# Fitting a nanobody to a plasmid stabilization protein

The surface this nanobody covered, on a plasmid stabilization protein from Methanomicrobiales, ran from a strand near the N-terminus across the neighboring helices. It offered exposed backbone, a hydrophobic patch and several acidic side chains. All structures and binding effects described here, however plausible, were computed rather than measured.

Target sequence: MTYSIGFSKAGDRDISKLPADVTIRIIKALEKILDDPFVHIQKMKGDHAPPQYKIRVGEYRVILILDKSDNTLLVDGAGHRSTIYKRYGKG

Starting nanobody: DVQLVESGGGLVQAGGSLRLSCAASGFAISDYSMYWGRQAPGKGREWVSGISRGNGYTAYASSVKGRFTISRDNAKNTLYLQMNNLKPEDTALYYCVKANNGFLIGGGGVSNGDYWGQGTQVTVSS

Folding the sequences together gives this model.
């Protein structure tokens, strides 16, 4: 079935803080994964519930959470690779 | 009360252009993510394009990328869809949609709980 990509409150806040050109690149990357979201995303290590995934957009990372009930990938965070993983430590 | 009124549809030849408008009332469109959906004859509803609240980030279905542009004017409380290089497969009833939850990109069907306008017909002849 077809997937959707939504934004959590935290994800929306993160995206709004990024430079506009970075945000445009992130949105374009999200559009590309709509037909087959698992071609361009990597499952994050650890036993997370729900599962966490990431995509790379230059030096930035976008953290996604899978909501299996709605076939939705939820953007939960986005930021520079040097800082974003502090929020998502291994579980 | 929430109201969405679409306009600007019509009959156009393939390759032509139309601009759809959606006048919103009962809420400020800047506070909500908004999108356009469409329903072709004999088919289910399809997400076409969305614009996030706030900064207005936009996303498009692959079938319309490069041809359609979503925008809004917060002062007029109006959402727009500029449709260029129209094709017969773009023929559909087009709906303006107020998203119940946050920004949504894609989906084979539309979410329940969203508020839908009445729709405006777009017919593209070959």
């Amino acid at each position: 079935m077809t997937y959707s990509i939504g934004f959590s409150k935290a994800g929306d806040r993160d995206i709004s803080k990024l430079p506009a050109d970075v945000t445009i690149r992130i949105i374009k990357a999200l559009e590309k994964i709509l037909d087959d979201p698992f071609v361009h995303i990597q499952k994050m290590k650890g036993d997370h519930a729900p599962p966490q995934y990431k995509i790379r957009v230059g030096e930035y990372r976008v953290i996604l959470i899978l909501d299996k009930s709605d076939n939705t990938l939820l953007v939960d965070g986005a930021g520079h690779r040097s800082t974003i993983y502090k929020r998502y430590g291994k579980g | 009360d929430v109201q969405l009124v679409e306009s600007g549809g019509g009959l156009v030849q393939a390759g032509g252009s139309l601009r759809l408008s959606c006048a919103a009332s009962g809420f400020a469109i800047s506070d909500y993510s908004m999108y356009w959906g469409r329903q072709a004859p004999g088919k289910g509803r399809e997400w076409v394009s969305g614009i996030s609240r706030g900064n207005g980030y936009t996303a498009y279905a692959s079938s319309v990328k490069g041809r359609f542009t979503i925008s809004r004017d917060n002062a007029k409380n109006t959402l727009y869809l500029q449709m260029n290089n129209l094709k017969p497969e773009d023929t559909a009833l087009y709906y303006c949609v107020k998203a119940n939850n946050g920004f949504l990109i894609g989906g084979g069907g539309v979410s329940n709980g969203d508020y839908w306008g009445q729709g405006t017909q777009v017919t593209v002849s070959s």

Numbering is sequential along each chain, with no antibody scheme applied.

In the starting model, the binder's CDR3 loop followed the target strand, with Phe103, Ile105 and Gly107 making backbone hydrogen bonds to target Phe7, Ile5 and Tyr3, respectively. The side chains of Phe103 and Ile105 covered the hydrophobic patch. In CDR2, Arg53 formed a salt bridge with target Asp12, while framework residues Tyr60 and Lys65 engaged target Glu31. A script chose the substitutions, applying each round to the current lead, the best design up to that point.

## CDR2 and the backbone around target Ser16

Round 1 introduced Asn55Arg in CDR2, and predicted binding was stronger. The asparagine had only grazed target Ser16, whereas the arginine hydrogen-bonded to the backbone of Ser16 and Leu18. Carbonyls near the end of a helix often lack partners, and a long hydrogen-bond donor probably reached them more easily. Binder Tyr57 also gained contact with target Ile24. Arg55 was carried forward.

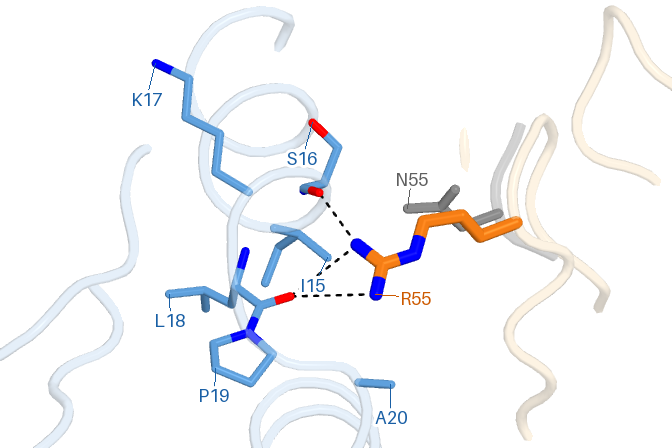
Asn55Arg beside target Ser16 and Leu18, with the old side chain in gray, the new one in orange and target residues in blue. The close-ups each come from a single predicted structure, whose polar contacts are dashed; the text counts only contacts that most of the models share.

## CDR3 along the target strand

Round 2 paired Asn101Val with Gly106Tyr, and the modelled interaction got weaker. Asn101 had lain at the edge of target Phe7, and Gly106 had brushed target Tyr3, Ser4 and Leu34. The variant could not be placed reliably on the target, so there were no new contacts to interpret. Neither substitution was kept.

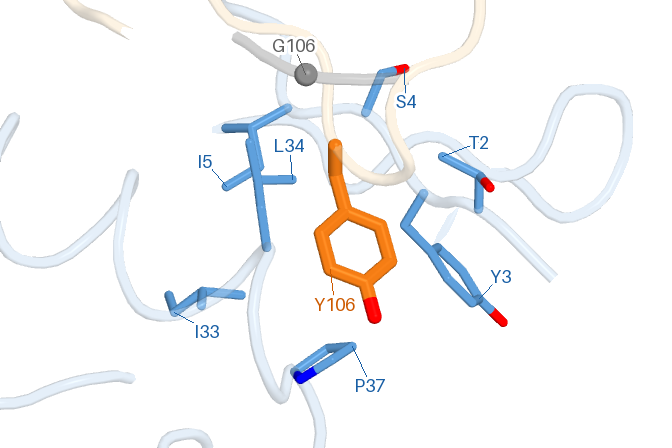
Gly106Tyr overlaid on the earlier pose, near target Tyr3, Ser4 and Leu34.

Gly107Pro and Asp114Asn, in round 3, were favored by the calculation. Position 107 exchanged its backbone hydrogen bond to target Tyr3 for contact with Thr2, while position 114 had no consistent partner before or after. Elsewhere, binder Trp47 met target Leu34, and binder Gly108 gained a backbone hydrogen bond to target Ser4. Proline may have stiffened the loop in a useful shape, though removing the charge at 114 could also have mattered. Both joined the current lead.

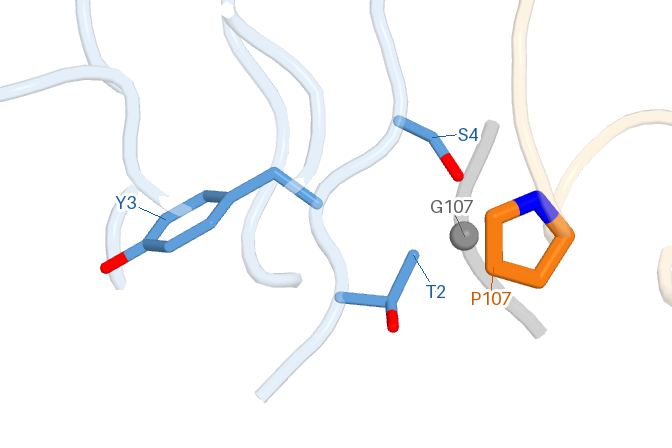
Gly107Pro next to target Thr2, Tyr3 and Ser4.

## The hydrophobic patch and its edges

With Phe103Leu and Ile105Thr in round 4, predicted binding was much weaker. Phe103 had rested against target Phe7, and Ile105 against Phe7, Leu30 and Leu34. No dependable arrangement emerged for the variant. Losing an aromatic ring while bringing a hydroxyl onto a greasy surface plausibly spoiled the fit, but the two effects could not be separated. The pair was dropped.

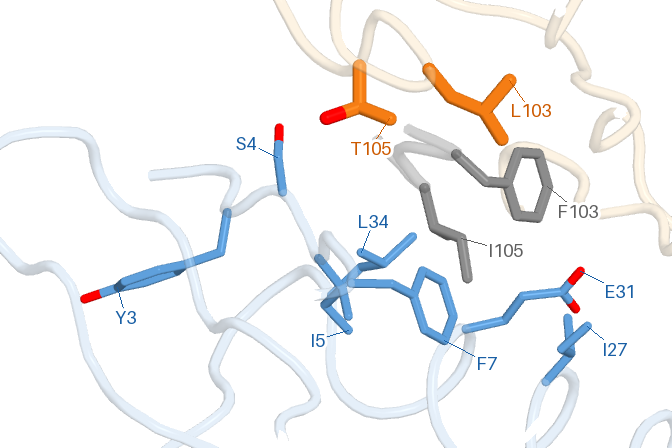
Phe103Leu and Ile105Thr superimposed on the earlier pose, with target Phe7, Ile27 and Leu34.

Round 5 combined Tyr57Met with Phe103Ser and was strongly disfavored by the calculation. Tyr57, in CDR2, had leaned on target Thr23 and Ile27, and Phe103 on Phe7. The variant's position was uncertain, but a flexible methionine and a small polar serine seemed poor replacements for broad rings on these surfaces. Both aromatic residues stayed.

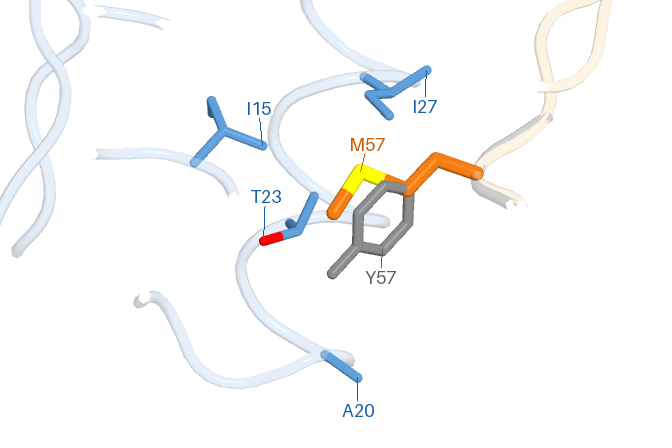
Tyr57Met laid onto the earlier pose, near target Thr23 and Ile27.

Round 6 tested Gly106Ile alone, and the modelled interaction got much weaker, with no trustworthy placement. Since glycine had only skimmed target Tyr3, Ser4 and Leu34, its contacts hardly explained the loss. It may have allowed a backbone shape or close approach that a branched side chain could not. Gly106 remained.

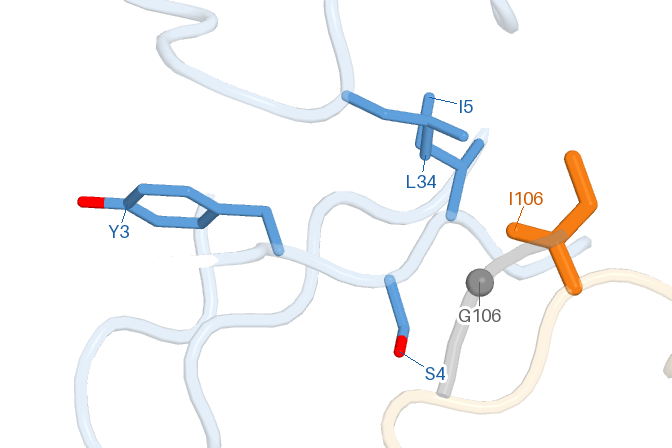
Gly106Ile overlaid on the earlier pose, beside target Ser4, Ile5 and Leu34.

## CDR2 across the helices

Arg53Trp and Ala59Lys came together in round 7, and predicted binding was far weaker. Tryptophan could not reproduce the salt bridge from Arg53 to target Asp12. Ala59 had sat against target Glu31, where lysine might look attractive, but binder Lys65 already paired with that acid and space may have been limited. Without a reliable model the cause stayed open, and both were discarded.

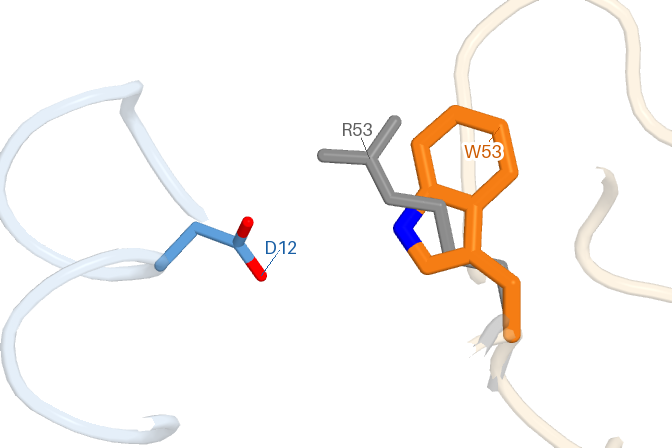
Arg53Trp superimposed on the earlier pose, next to target Asp12.

In round 8, the calculation strongly disfavored Arg55Glu with Leu104Gly and found no convincing arrangement. Glutamate could not donate the hydrogen bonds that Arg55 had made to the backbone of target Ser16 and Leu18. Leu104 had only light contact with target Ile5 and Gly6, although glycine there might have loosened CDR3. The current lead stood.

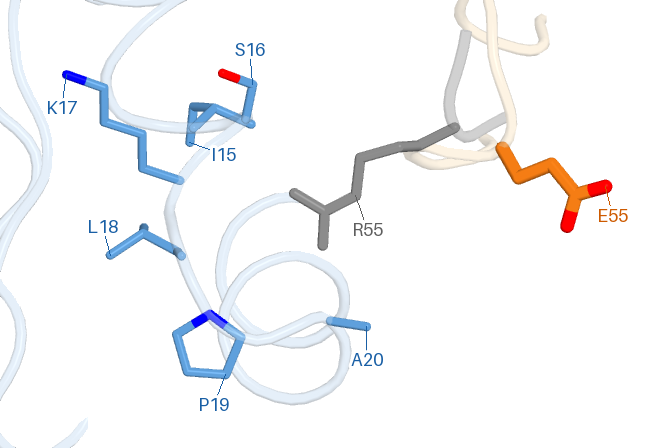
Arg55Glu laid onto the earlier pose, near target Ser16 and Leu18.

Round 9 tried Arg55Thr and Tyr57Arg, and the modelled interaction became far weaker. The variant had no well-defined position. Threonine was probably too short to reach the backbone at target Ser16 and Leu18, while arginine put a charge where tyrosine had covered target Thr23 and Ile27. Either could have been costly, and neither was retained.

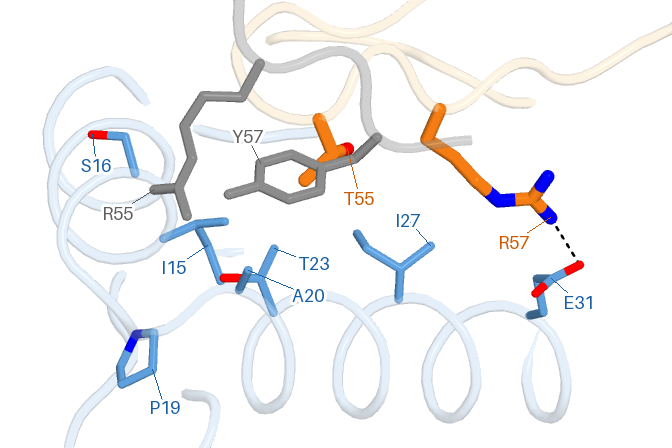
Arg55Thr and Tyr57Arg with target Ser16, Thr23 and Ile27.

## CDR3 between target Ser4 and Asp70

Round 10 brought Leu104Val and Gly108Arg, and predicted binding was stronger. Position 108 kept its backbone hydrogen bond to target Ser4, and its new side chain lay against Ser4 and Asp70. It also formed a salt bridge with Asp70 and a hydrogen bond to that residue's backbone. Val104, like the leucine, only brushed the strand. Reaching the acidic loop looked the likelier source of the gain, though arginine was not tested alone. Both were carried forward.

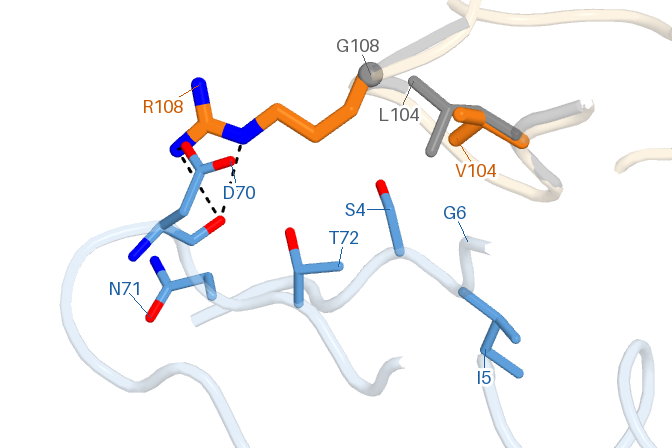
Leu104Val and Gly108Arg with target Ser4, Gly6 and Asp70.

Val104Lys and Gly106Phe followed in round 11, and the modelled interaction got weaker. Lys104 went beyond valine's light touch, contacting target Ile5 and forming a salt bridge with Asp70, while Phe106 merely grazed Ser4 and Leu34, as glycine had. Binder Tyr57 left target Ile24 and gained Phe7, Asp12 and Ile15. Meanwhile Ile105 lost target Leu30, and Arg108 lost its backbone hydrogen bond to Ser4. The new contacts apparently came at the expense of the existing fit, and the pair was set aside.

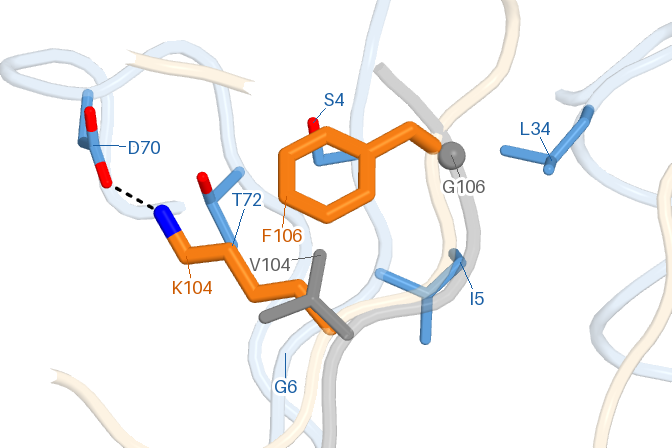
Val104Lys and Gly106Phe with target Ile5, Leu34 and Asp70.

## The helical face and target Phe7

For Arg55Lys with Gly106Leu, in round 12, predicted binding was much weaker. In the current lead, Arg55 bonded to the backbone of target Ile15 and Leu18 and lay against Ser16, while Gly106 skimmed Ser4 and Leu34. The variant could not be positioned with confidence. Lysine kept the charge with fewer hydrogen-bond donors, but round 6 suggested that losing glycine could have been enough. Both were dropped.

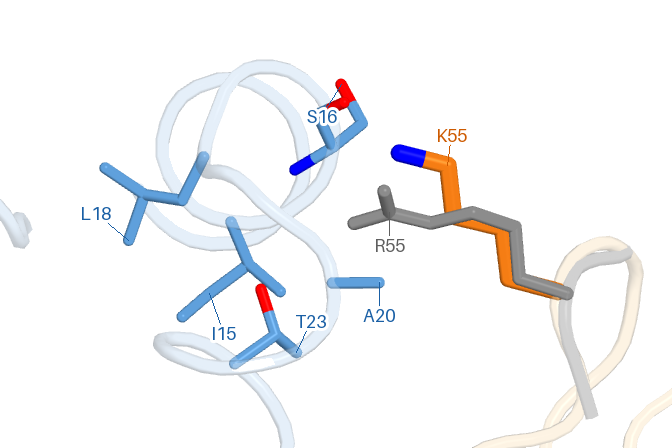
Arg55Lys overlaid on the earlier pose, near target Ile15, Ser16 and Leu18.

Phe103Val, alone in round 13, was heavily disfavored by the calculation and gave no reliable complex. This isolated a position previously changed only in pairs. Hydrophobicity by itself was evidently insufficient, perhaps because valine lacked the reach and flat face to meet target Phe7. Phe103 was retained.

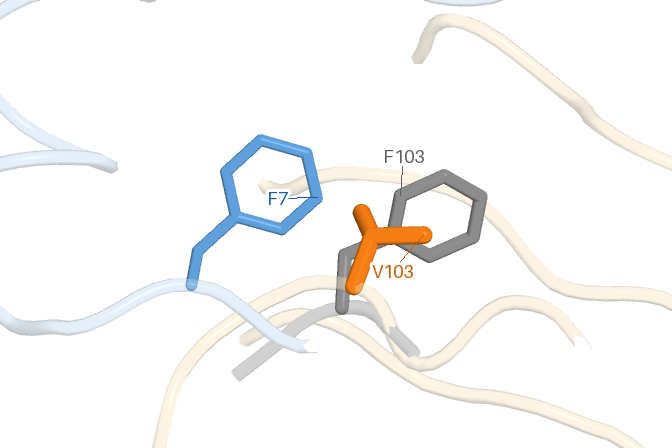
Phe103Val beside target Phe7.

Round 14 made Arg55Val and Tyr57Thr, and the modelled interaction got much weaker. Val55 lost arginine's bonds to the target backbone and found no lasting partner. Where tyrosine had spanned target Thr23, Ile24 and Ile27, threonine reached only Ile27. Binder Ile105 gained target Phe7 and Ile27, which apparently did not offset the shorter CDR2 side chains. The current lead was unchanged.

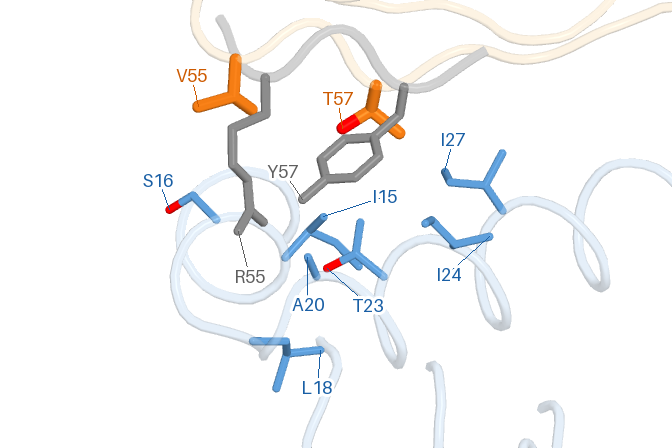
Arg55Val and Tyr57Thr with target Leu18, Thr23, Ile24 and Ile27.

Arg55Gly and Ala59Arg, in round 15, left predicted binding far weaker. Glycine removed the side chain that had bonded to target Ile15 and Leu18, and arginine added bulk where alanine had met Glu31. As in round 7, a long cation at 59 accompanied an unresolved complex, but again its companion could have been responsible. Neither was kept.

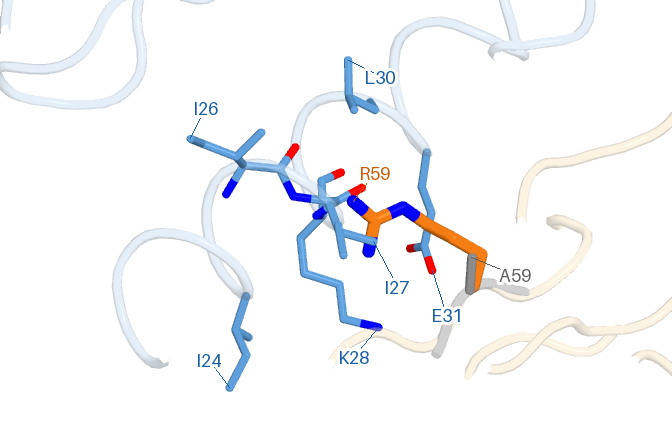
Ala59Arg superimposed on the earlier pose, near target Ile27, Lys28 and Glu31.

Round 16 combined Arg55Tyr and Thr58Ala, which the calculation disfavored. Tyr55 made no persistent contact, suggesting that size could not replace arginine's hydrogen bonding. Thr58 had made a backbone hydrogen bond with target Lys28, whereas alanine only brushed Ile27 and Glu31. Binder Ile105 again picked up target Phe7 and Ile27, but the variant was discarded.

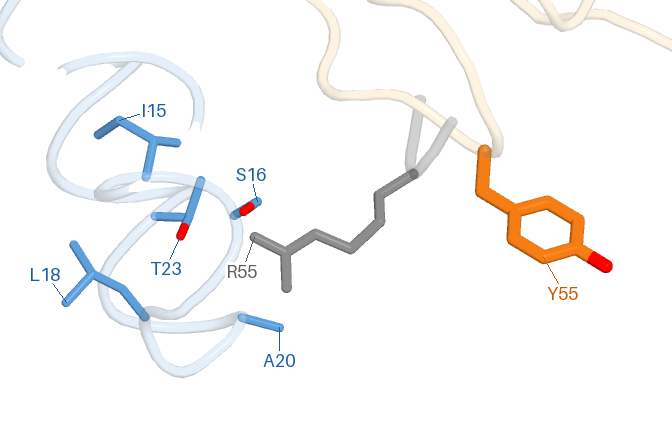
Arg55Tyr near target Ile15, Ser16 and Leu18.

## The CDR3 backbone

With Gly106Asp in round 17, the modelled interaction became much weaker, and no credible placement was found. Glycine had sat lightly by target Ser4 and Leu34. A charge near leucine may have been unwelcome, but aliphatic and aromatic replacements had also appeared only in disfavored variants, so a need for glycine's backbone freedom was the broader inference. Gly106 stayed.

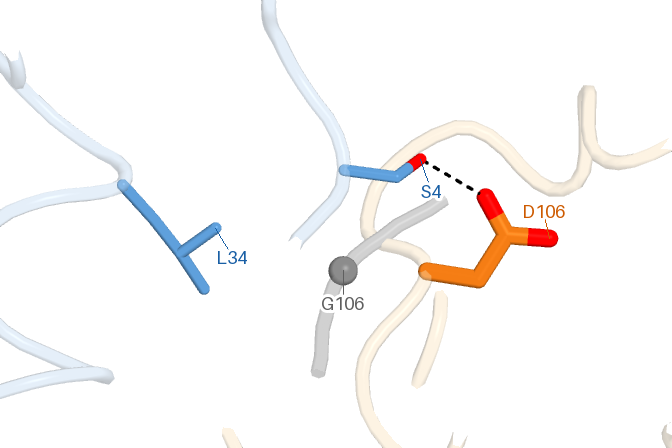
Gly106Asp beside target Ser4 and Leu34.

Round 18 introduced Asn101Gly, and predicted binding was stronger. Neither residue touched the target consistently. Binder Ile105 gained contact with target Ile27 as Tyr57 lost it, and Arg55 gave up its bond to target Ile15. These shifts did not clearly explain the gain, though glycine may have eased strain in CDR3. It joined the current lead.

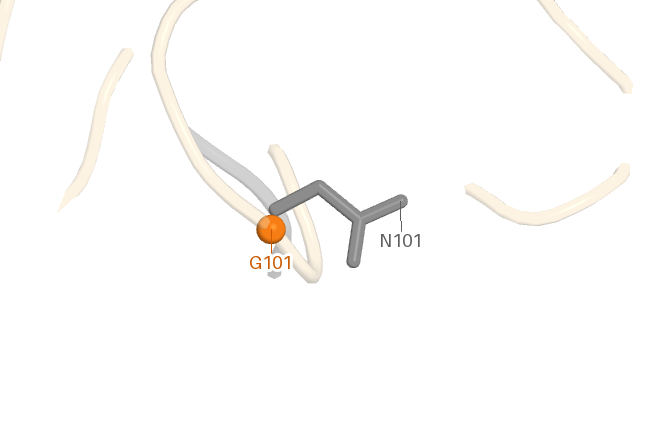
Asn101Gly, with no target residue close enough to be drawn.

Gly109Ala, in round 19, left predicted binding about the same. Neither residue had a regular partner on the target, so the added methyl group presumably had little to affect. The current lead kept Gly109.

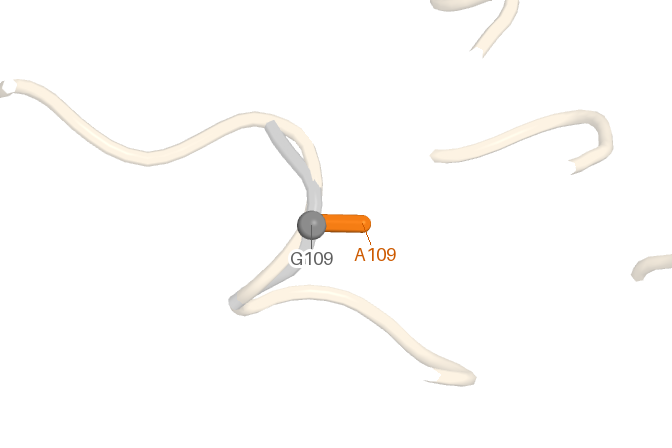
Gly109Ala, with no target residue near enough to show.

## The whole interface

The best design came from round 18 and carried Asn55Arg, Asn101Gly, Leu104Val, Gly107Pro, Gly108Arg and Asp114Asn. Its predicted binding was much stronger than that of the starting nanobody, although confidence in the modelled interface was moderate.

Final nanobody: DVQLVESGGGLVQAGGSLRLSCAASGFAISDYSMYWGRQAPGKGREWVSGISRGRGYTAYASSVKGRFTISRDNAKNTLYLQMNNLKPEDTALYYCVKANGGFVIGPRGVSNGNYWGQGTQVTVSS

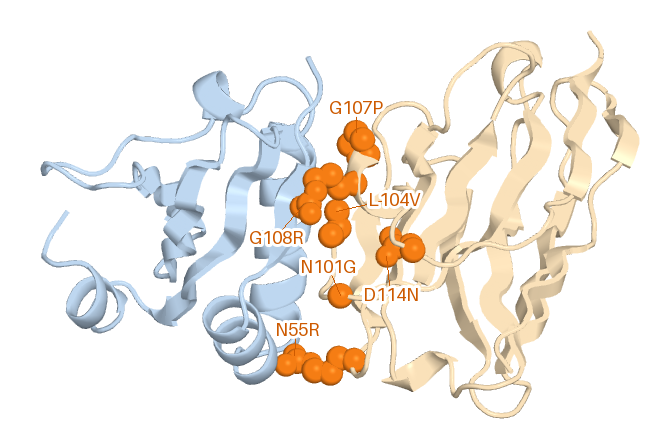
The final complex, with the target in pale blue, the binder in pale orange and side chains that differ from the start as orange spheres.

The predictions favored a hydrophobic center in CDR3: an aromatic ring at 103 against target Phe7, and isoleucine at 105, bonded to the backbone of target Ile5 and covering Ile27, Leu30 and Leu34. Around these they favored glycine at 101 and 106. Proline at 107 against target Thr2 and Ser4, and arginine at 108 reaching Asp70, also belonged to the best design, though each arrived with a second substitution.

On the helices, the calculation favored a long hydrogen-bond donor, Arg55, for the target backbone around Ser16 and Leu18. The best design also kept Arg53 opposite target Asp12, Tyr57 on Thr23, and a small Ala59 with Lys65 at Glu31, although the first three were changed only in pairs and Lys65 never was. The predictions argued against shrinking the aromatic residues, making the hydrophobic center polar, replacing the CDR2 arginines or adding a side chain at 106.